Substitutions in a minibinder against a NIPSNAP domain-containing protein

The target is a NIPSNAP domain-containing protein from Actinomycetes.

Target sequence: MIYELREYTVIPGRMPELVKRFNEYTLRLFKKHDIDCVFCTLTAIGENSHNELIYVVRFESSADRDEKWTTFVADPEWVEALELSEKAAGGPLVSSIRNRILSSAAFE

Starting binder sequence: SLAEELIRELEEAVAELDLKKLAEVMRRILENNVVLDIETVARVRRGYARRHGDLEKAAKVAKKVYRLYLQSRRNPENLEEIVREIFES

Predicted structure:
């Protein structure tokens, strides 16, 4: 099992539309592509509070991850989700993205 | 930022179908640890579709760009060979 932490820096004022895109498309599309979303949260206190969405997805392996994201980027429903949300907001929702691929360890 | 500039250059190289420029931009992306993901690849797909008006081909190009990134990140010394294998086959 590997995990991927994803951190979206959201353009000010566009978080409601990003949350809507997640609820109406993104989380369902993760299920469609067998991508396990462990949690999806907003930064409440800290740097970028109110303008940062953080989520973690889980994969069986690096190969599983590569295959699933490769298929995901081509899905017409994902393209539609991006187009509809950006039309509603008047532009892009996210200004930058950071990620980390995380491994498990035996923690007690 | 450098990451934003490189993604913009990637969009342009893909929209122009300039494989030499694509290889050069991808090398700089890898050297600078710029992340390509589902949000940034979508920008590349959209730019291609806007330039060429072919949504089906834009989807195929998006998959090729993402595969190029994944494979060349593992074997950066083979970047130009990987570009040829993915885009000229």
């Amino acid at each position: 099992m590997i995990y991927e932490l994803r951190e979206y820096t959201v353009i000010p004022g566009r978080m409601p539309e990003l949350v809507k895109r997640f609820n109406e498309y993104t989380l369902r599309l993760f299920k469609k592509h067998d991508i396990d979303c462990v949690f999806c949260t907003l930064t409440a206190i800290g740097e970028n509070s109110h303008n940062e969405l953080i989520y973690v997805v889980r994969f069986e392996s690096s190969a599983d991850r590569d295959e699933k994201w490769t298929t995901f980027v081509a899905d017409p429903e994902w393209v539609e989700a991006l187009e509809l949300s950006e039309k509603a907001a008047g532009g892009p929702l996210v200004s930058s993205i950071r990620n980390r691929i995380l491994s498990s360890a035996a923690f007690e | 930022s450098l990451a934003e500039e490189l993604i913009r250059e990637l969009e342009e190289a893909v929209a122009e179908l300039d494989l030499k420029k694509l290889a050069e931009v991808m090398r700089r992306i890898l050297e600078n640890n710029v992340v390509l993901d589902i949000e940034t690849v979508a920008r590349v797909r959209r730019g291609y579709a806007r330039r060429h008006g072919d949504l089906e081909k834009a989807a195929k190009v998006a998959k090729k760009v993402y595969r190029l990134y994944l494979q060349s990140r593992r074997n950066p010394e083979n970047l130009e060979e990987i570009v040829r294998e993915i885009f000229e086959s």

Every structure and every effect on binding described here is computed rather than measured.

1. Does Asp37Glu, in a binder loop, reduce binding to the target? Result: Yes, predicted binding drops sharply. Asp37 forms a salt bridge with the target's Arg6 and rests against both Arg6 and Ile97. Glutamate keeps the bridge and the Ile97 contact but loses the close fit against Arg6. Since the charge is unchanged, the extra length is the likely problem. The starting design remains the parent, the design on which the next is built.

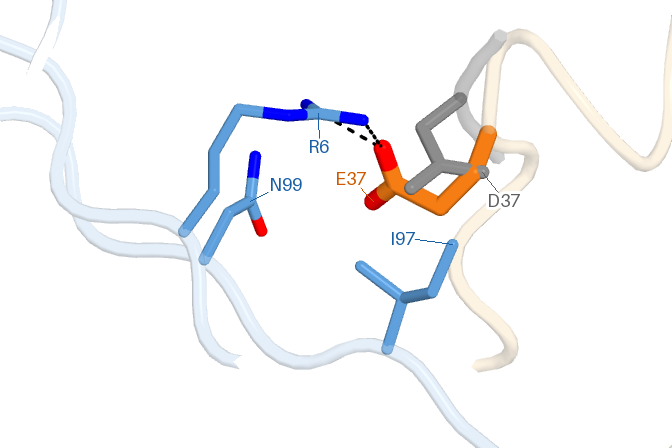
Asp37Glu near target Arg6, Ile97 and Asn99, with the old side chain gray, the new one orange and target residues blue. Each close-up shows one of several predicted models, with close polar atoms joined by dashes; the description keeps to bonds found in a majority of the models.

2. What verdict would you give Glu39Met, in the same loop? Result: Unfavourable; predicted binding goes down. Glu39 hydrogen-bonds to the target's Tyr8 and pairs with its Arg21. Methionine keeps the nonpolar contacts with Tyr8, Trp78 and Ile97 and adds Leu82, but makes neither polar interaction. The binder's Ile38 also loses a backbone hydrogen bond to target Trp78. Extra hydrophobic contact apparently cannot repay these losses, and the parent stays.

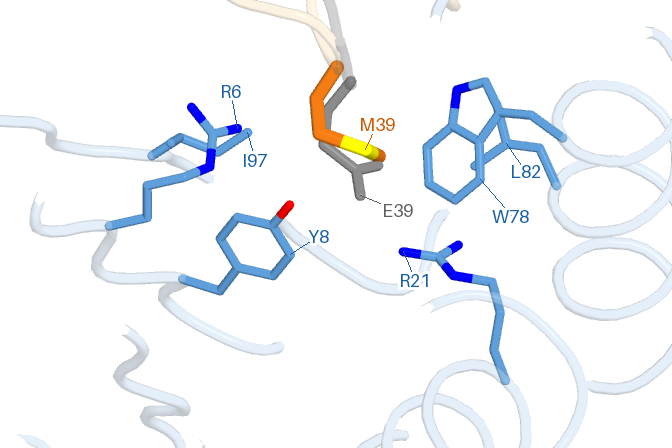
Glu39Met with target Tyr8, Arg21, Trp78, Leu82 and Ile97.

3. Does Arg45Tyr, in the binder's third helix, improve binding to the target? Result: Yes, the prediction improves. Arginine hydrogen-bonds to the target backbone at Val73 and Ala74 and touches Val79. Tyrosine gives up those bonds and lies against Ala74 and Val79. A flat ring probably suits this nonpolar helical patch better than a flexible, charged chain does. This design becomes the parent.

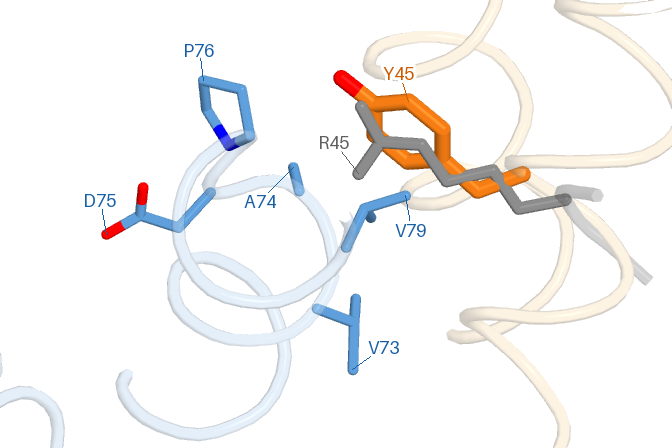
Arg45Tyr with target Val73, Ala74 and Val79.

4. What happens to affinity when Tyr66Leu is introduced into the binder's fourth helix? Result: Predicted affinity falls steeply. Leucine reaches the same target residues as tyrosine, namely Trp69, Thr70 and Val73, so its partners alone do not explain the loss. The smaller side chain may fill the space less well. Elsewhere, binder Asp37 loses touch with target Ile97, and binder Tyr45 with target Ala74. Tyr66 is kept.

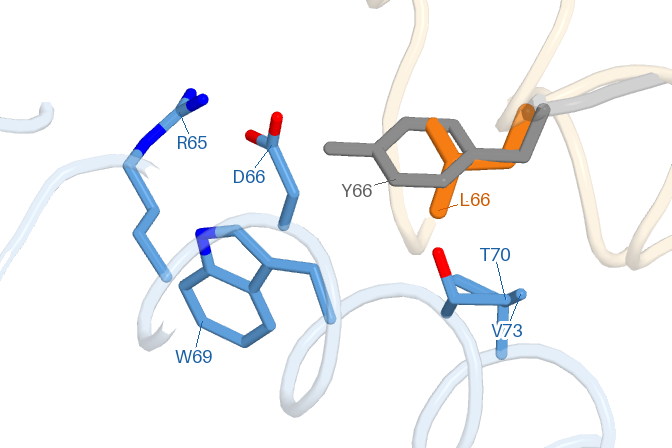
Tyr66Leu with target Trp69, Thr70 and Val73.

5. Does Glu88Gly, near the binder's C-terminus, reduce binding to the target? Result: No, predicted binding holds. Neither residue makes lasting contact with the target, which probably explains why removing the side chain matters so little. The substitution is not carried forward.

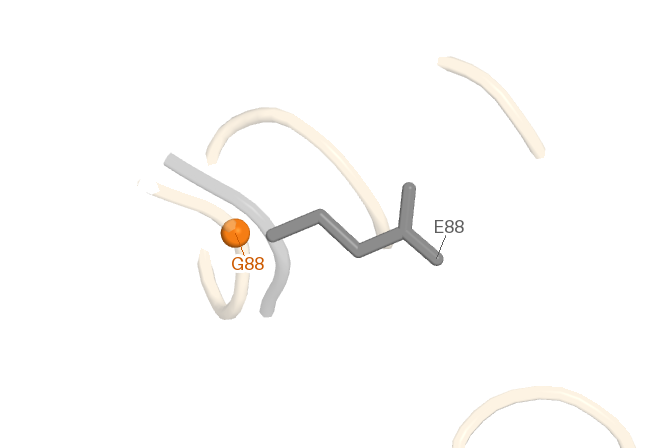
Glu88Gly, with no target residue near enough to be drawn.

6. What verdict would you give Ile38Pro and Glu39Met in the loop, together with Arg46Leu and Arg51Ile in the third helix? Result: Strongly unfavourable; predicted binding goes far down. Ile38 nestles among the target's Arg6, Trp69, Phe72, Val73 and Trp78, whereas proline here touches only Trp69 and loses the backbone hydrogen bond to Trp78. Met39 again lacks the polar links to target Tyr8 and Arg21. Leu46 exchanges a salt bridge to target Glu86 for contact with Glu83, and position 51 stays off the interface. The loop losses look damaging, but this design cannot apportion blame. The parent is unchanged.

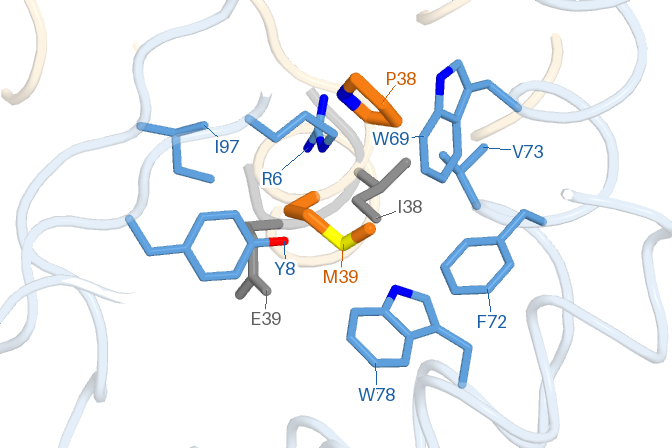
Glu39Met and Ile38Pro with target Tyr8, Trp69, Phe72, Trp78 and Ile97.

7. Does Val35Glu, in the binder loop, improve binding to the target? Result: No, it is predicted to be roughly neutral. Valine only grazes the target's Ile97 and Asn99, and glutamate only grazes Asn99. At this edge of the interface, little seems to be lost or gained. The parent keeps valine.

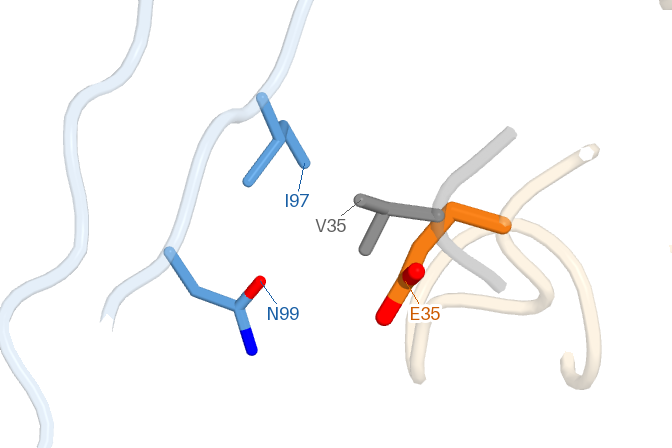
Val35Glu with target Ile97 and Asn99.

8. What happens to affinity when Asp37Pro is introduced into the loop? Result: Predicted affinity falls sharply. The binder can no longer be placed reliably on the target, so proline's contacts are unknown. It cannot reproduce aspartate's salt bridge to target Arg6, and its ring may also distort the loop. Asp37 stays.

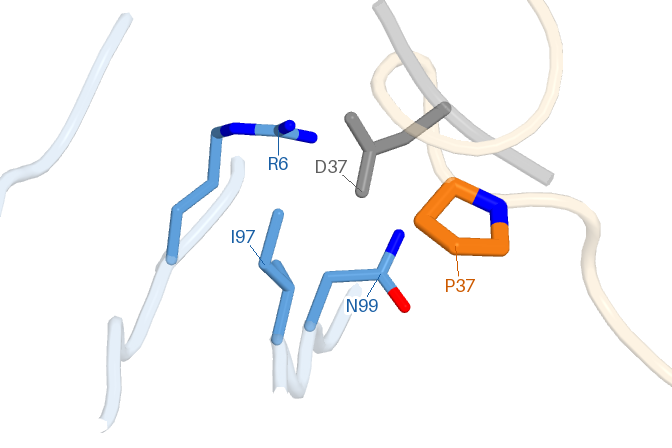
Asp37Pro with target Arg6, Ile97 and Asn99.

9. Does Ile38Pro on its own reduce binding to the target? Result: Yes, it reduces predicted binding. Proline keeps contact with the target's Trp69, Phe72 and Val73, along with the backbone hydrogen bond to Trp78, but no longer fits against Arg6 or Trp78. Next door, binder Glu39 loses its hold on target Tyr8 and Trp78 and sits near the like-charged Glu86. Proline seems both to underfill the aromatic pocket and to disturb its neighbour. Ile38 stays.

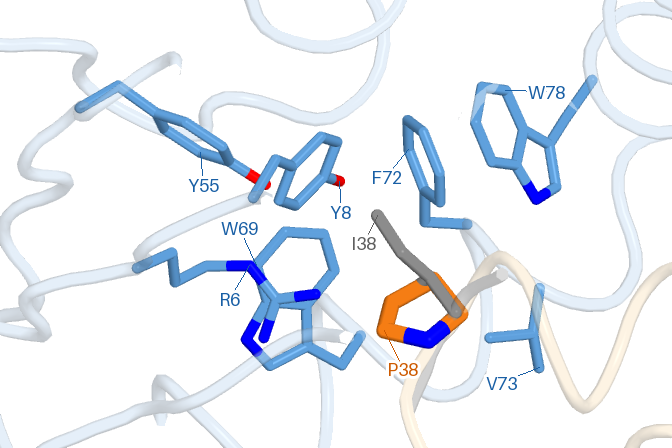
Ile38Pro with target Arg6, Trp69, Phe72, Val73 and Trp78.

10. What verdict would you give Arg8Glu, Ala42Gly, Tyr45Phe and Leu70Gln, made together in the binder's helices? Result: Unfavourable; modelled binding goes down. Position 8 has no persistent target partner, and Phe45 covers target Ala74 and Val79 as tyrosine does. Gly42 merely brushes target Leu82, where alanine sits snugly, and glycine tends to loosen a helix. Gln70 keeps leucine's contact with target Asp66 and adds hydrogen bonds to that residue's backbone and to target Thr70. No single cause can be isolated, but new hydrogen bonds evidently do not guarantee a better design. The parent stays.

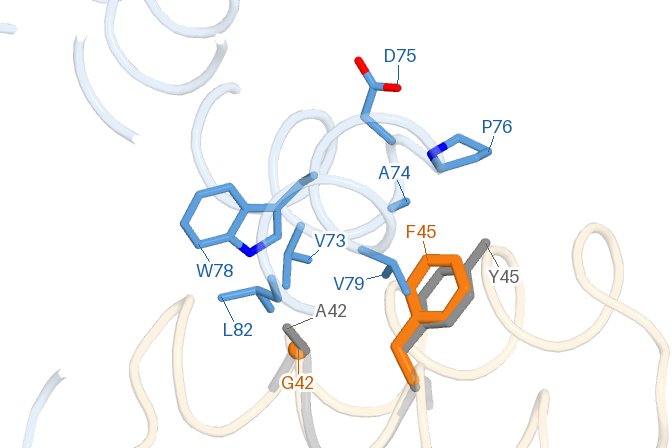
Tyr45Phe and Ala42Gly with target Ala74, Trp78, Val79 and Leu82.

11. Does Arg46Leu alone, in the third helix, improve binding to the target? Result: Yes, computed binding improves. Arginine touches the target's Val79 and forms a salt bridge with Glu86. Leucine lies against Val79 and Glu83, while the binder's Arg43 takes over the bridge. The design may therefore gain nonpolar contact without sacrificing a charge pair, and it comes out ahead even though binder Glu39 loses its hydrogen bond to target Tyr8. The combination in design 6 thus contains a substitution that helps by itself. This design becomes the parent.

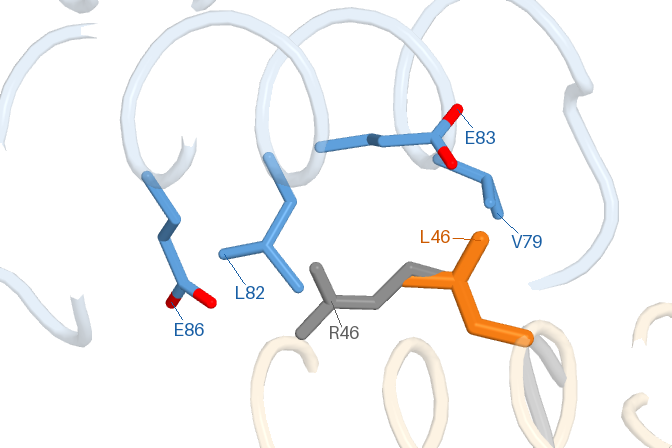
Arg46Leu with target Val79, Leu82, Glu83 and Glu86.

12. What happens to affinity when Ile38Trp is introduced into the loop? Result: Expected affinity falls a long way. Tryptophan touches all of isoleucine's target partners and reaches Arg6 and Phe30 as well. However, the backbone hydrogen bond to target Trp78 disappears, and binder Tyr66 loses contact with target Val73. The bulky ring probably pushes the loop out of position. Ile38 is retained.

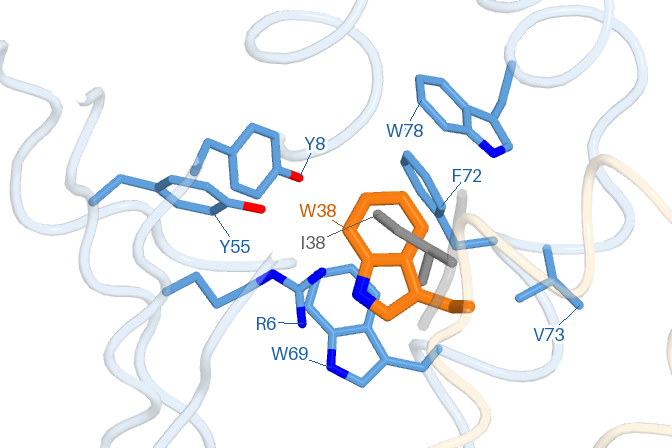
Ile38Trp with target Arg6, Trp69, Phe72, Val73 and Trp78.

13. Do Val35Glu, Ala42Pro, Leu55Lys and Lys57Ala together reduce binding to the target? Result: No, they increase predicted binding. Glu35 now hydrogen-bonds to the target's Asn99, which valine only skims. Pro42 settles against target Leu82, which alanine scarcely reaches in this parent; it sits near the start of the third helix, where proline is often tolerated. Positions 55 and 57, in the fourth helix, have no regular target contact. Val35Glu alone is neutral on an earlier parent, so Pro42 or the combination may be responsible, but none is isolated as the cause. All four pass into the new parent.

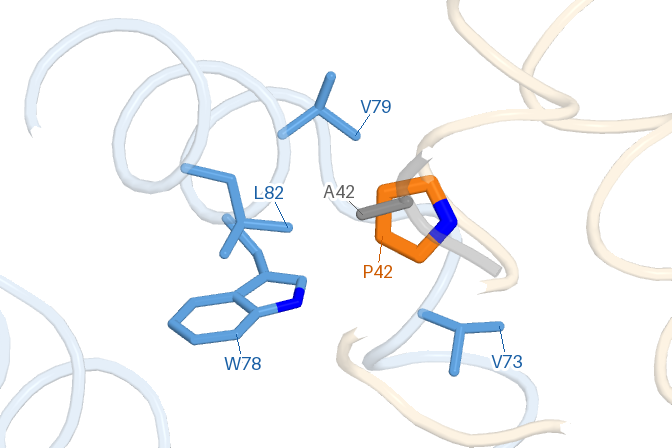
Ala42Pro with target Val73, Trp78, Val79 and Leu82.

14. What verdict would you give Tyr45Arg, which restores the starting residue? Result: Strongly unfavourable; predicted binding goes far down. Arginine regains a hydrogen bond to the backbone of target Ala74 and still touches Val79, but loses the ring's close fit over Ala74. This agrees with design 3: covering the patch appears to be worth more than hydrogen bonding to it. Tyr45 stays.

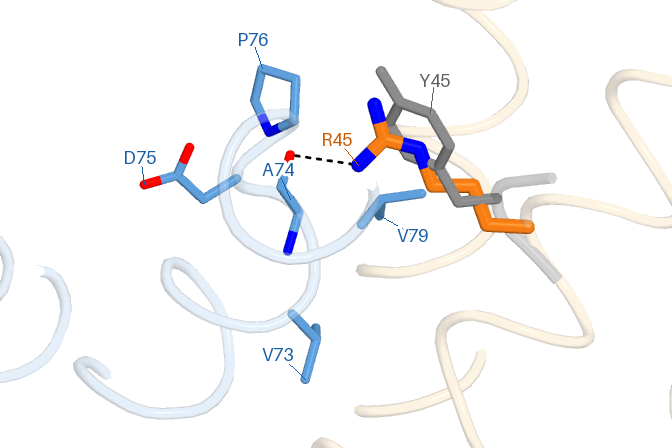
Tyr45Arg with target Val73, Ala74 and Val79.

15. Does combining Ile38Val, Val41Tyr, Pro42Tyr and Arg67Tyr improve binding to the target? Result: No, it makes predicted binding much worse. In the parent, Ile38 occupies the target's aromatic pocket, while Val41, Pro42 and Arg67 meet target Val73, Leu82 and Thr70, respectively. The new complex is too uncertain for its contacts to be read. Crowding from large rings at positions 41 and 42 is plausible, but remains a guess. None of these substitutions is kept.

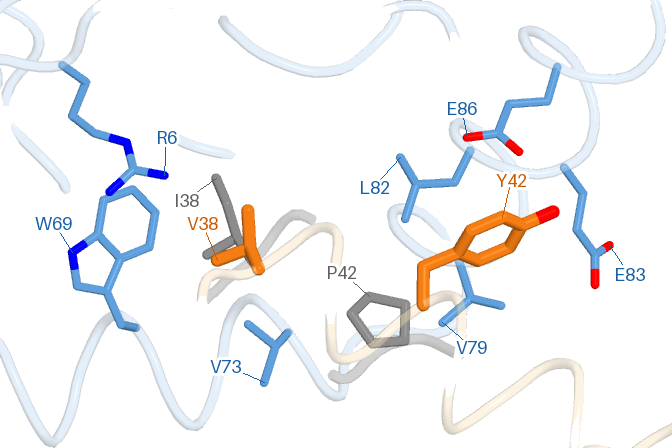
Ile38Val and Pro42Tyr with target Trp69, Val73, Val79 and Leu82.

16. What happens to affinity when Leu70Tyr is introduced into the fourth helix? Result: Computed affinity falls steeply. Leucine rests against the target's Asp66. Tyrosine instead meets target Arg65 and hydrogen-bonds to it. The longer, stiffer side chain may fit poorly in leucine's place, and, as in design 10, a new hydrogen bond here accompanies a poorer prediction. Leu70 stays.

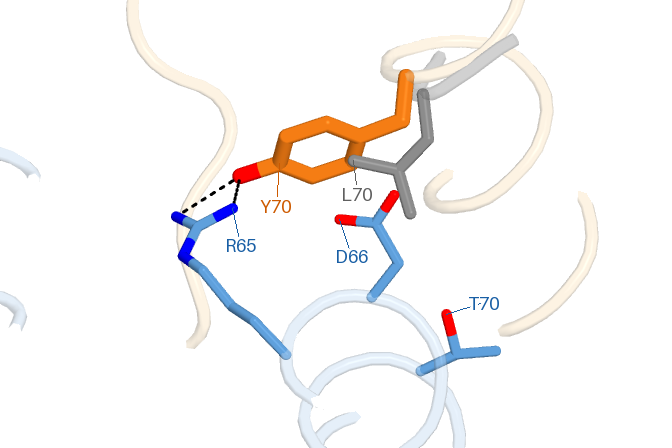
Leu70Tyr with target Arg65, Asp66 and Thr70.

17. Does Arg67Lys, also in the fourth helix, reduce binding to the target? Result: No, predicted binding holds. Both side chains lean on the target's Thr70, suggesting that either long, positively charged residue can serve. The parent keeps arginine.

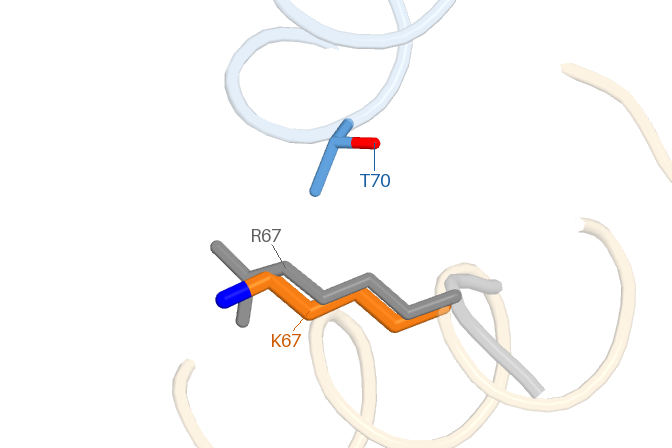
Arg67Lys with target Thr70.

The best design overall is design 13, which carries Val35Glu, Ala42Pro, Arg45Tyr, Arg46Leu, Leu55Lys and Lys57Ala. It is predicted to bind far better than the starting design, and its interface is modelled with confidence.

Final binder sequence: SLAEELIRELEEAVAELDLKKLAEVMRRILENNVELDIETVPRVYLGYARRHGDKEAAAKVAKKVYRLYLQSRRNPENLEEIVREIFES

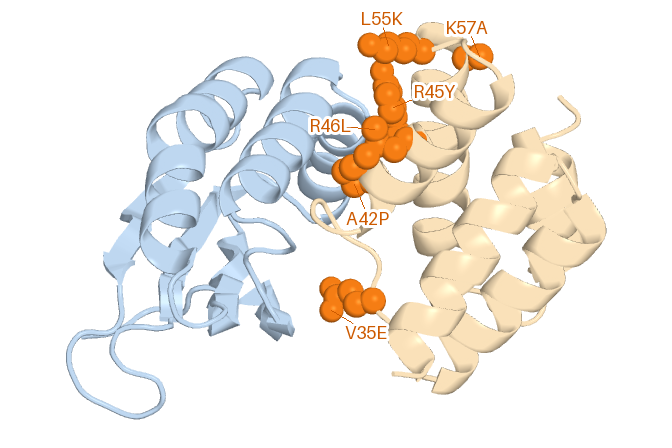
The whole final complex, with the target pale blue, the binder pale orange and side chains that differ from the start as orange spheres.

What, then, does this target want from a binder? In the binder loop, the predictions favour a short acid at position 37 for target Arg6, and glutamate at 39 for target Arg21 and Tyr8. Between them, isoleucine at 38 suits the pocket formed by target Trp69, Phe72, Val73 and Trp78 while preserving the backbone hydrogen bond.

Along the target's helices, they favour nonpolar cover: a tyrosine ring at binder position 45 over Ala74 and Val79, leucine at 46 against Val79 and Glu83, tyrosine at 66 against Trp69, Thr70 and Val73, and leucine at 70 beside Asp66. The binder's Glu35 and Pro42 are supported only as part of a combination, and position 67 accepts arginine or lysine.

The predictions disfavour lengthening the acid at 37, proline at 37 or 38, tryptophan at 38, methionine at 39, a smaller leucine at 66, and trading a close nonpolar fit for hydrogen bonds at 45 or 70.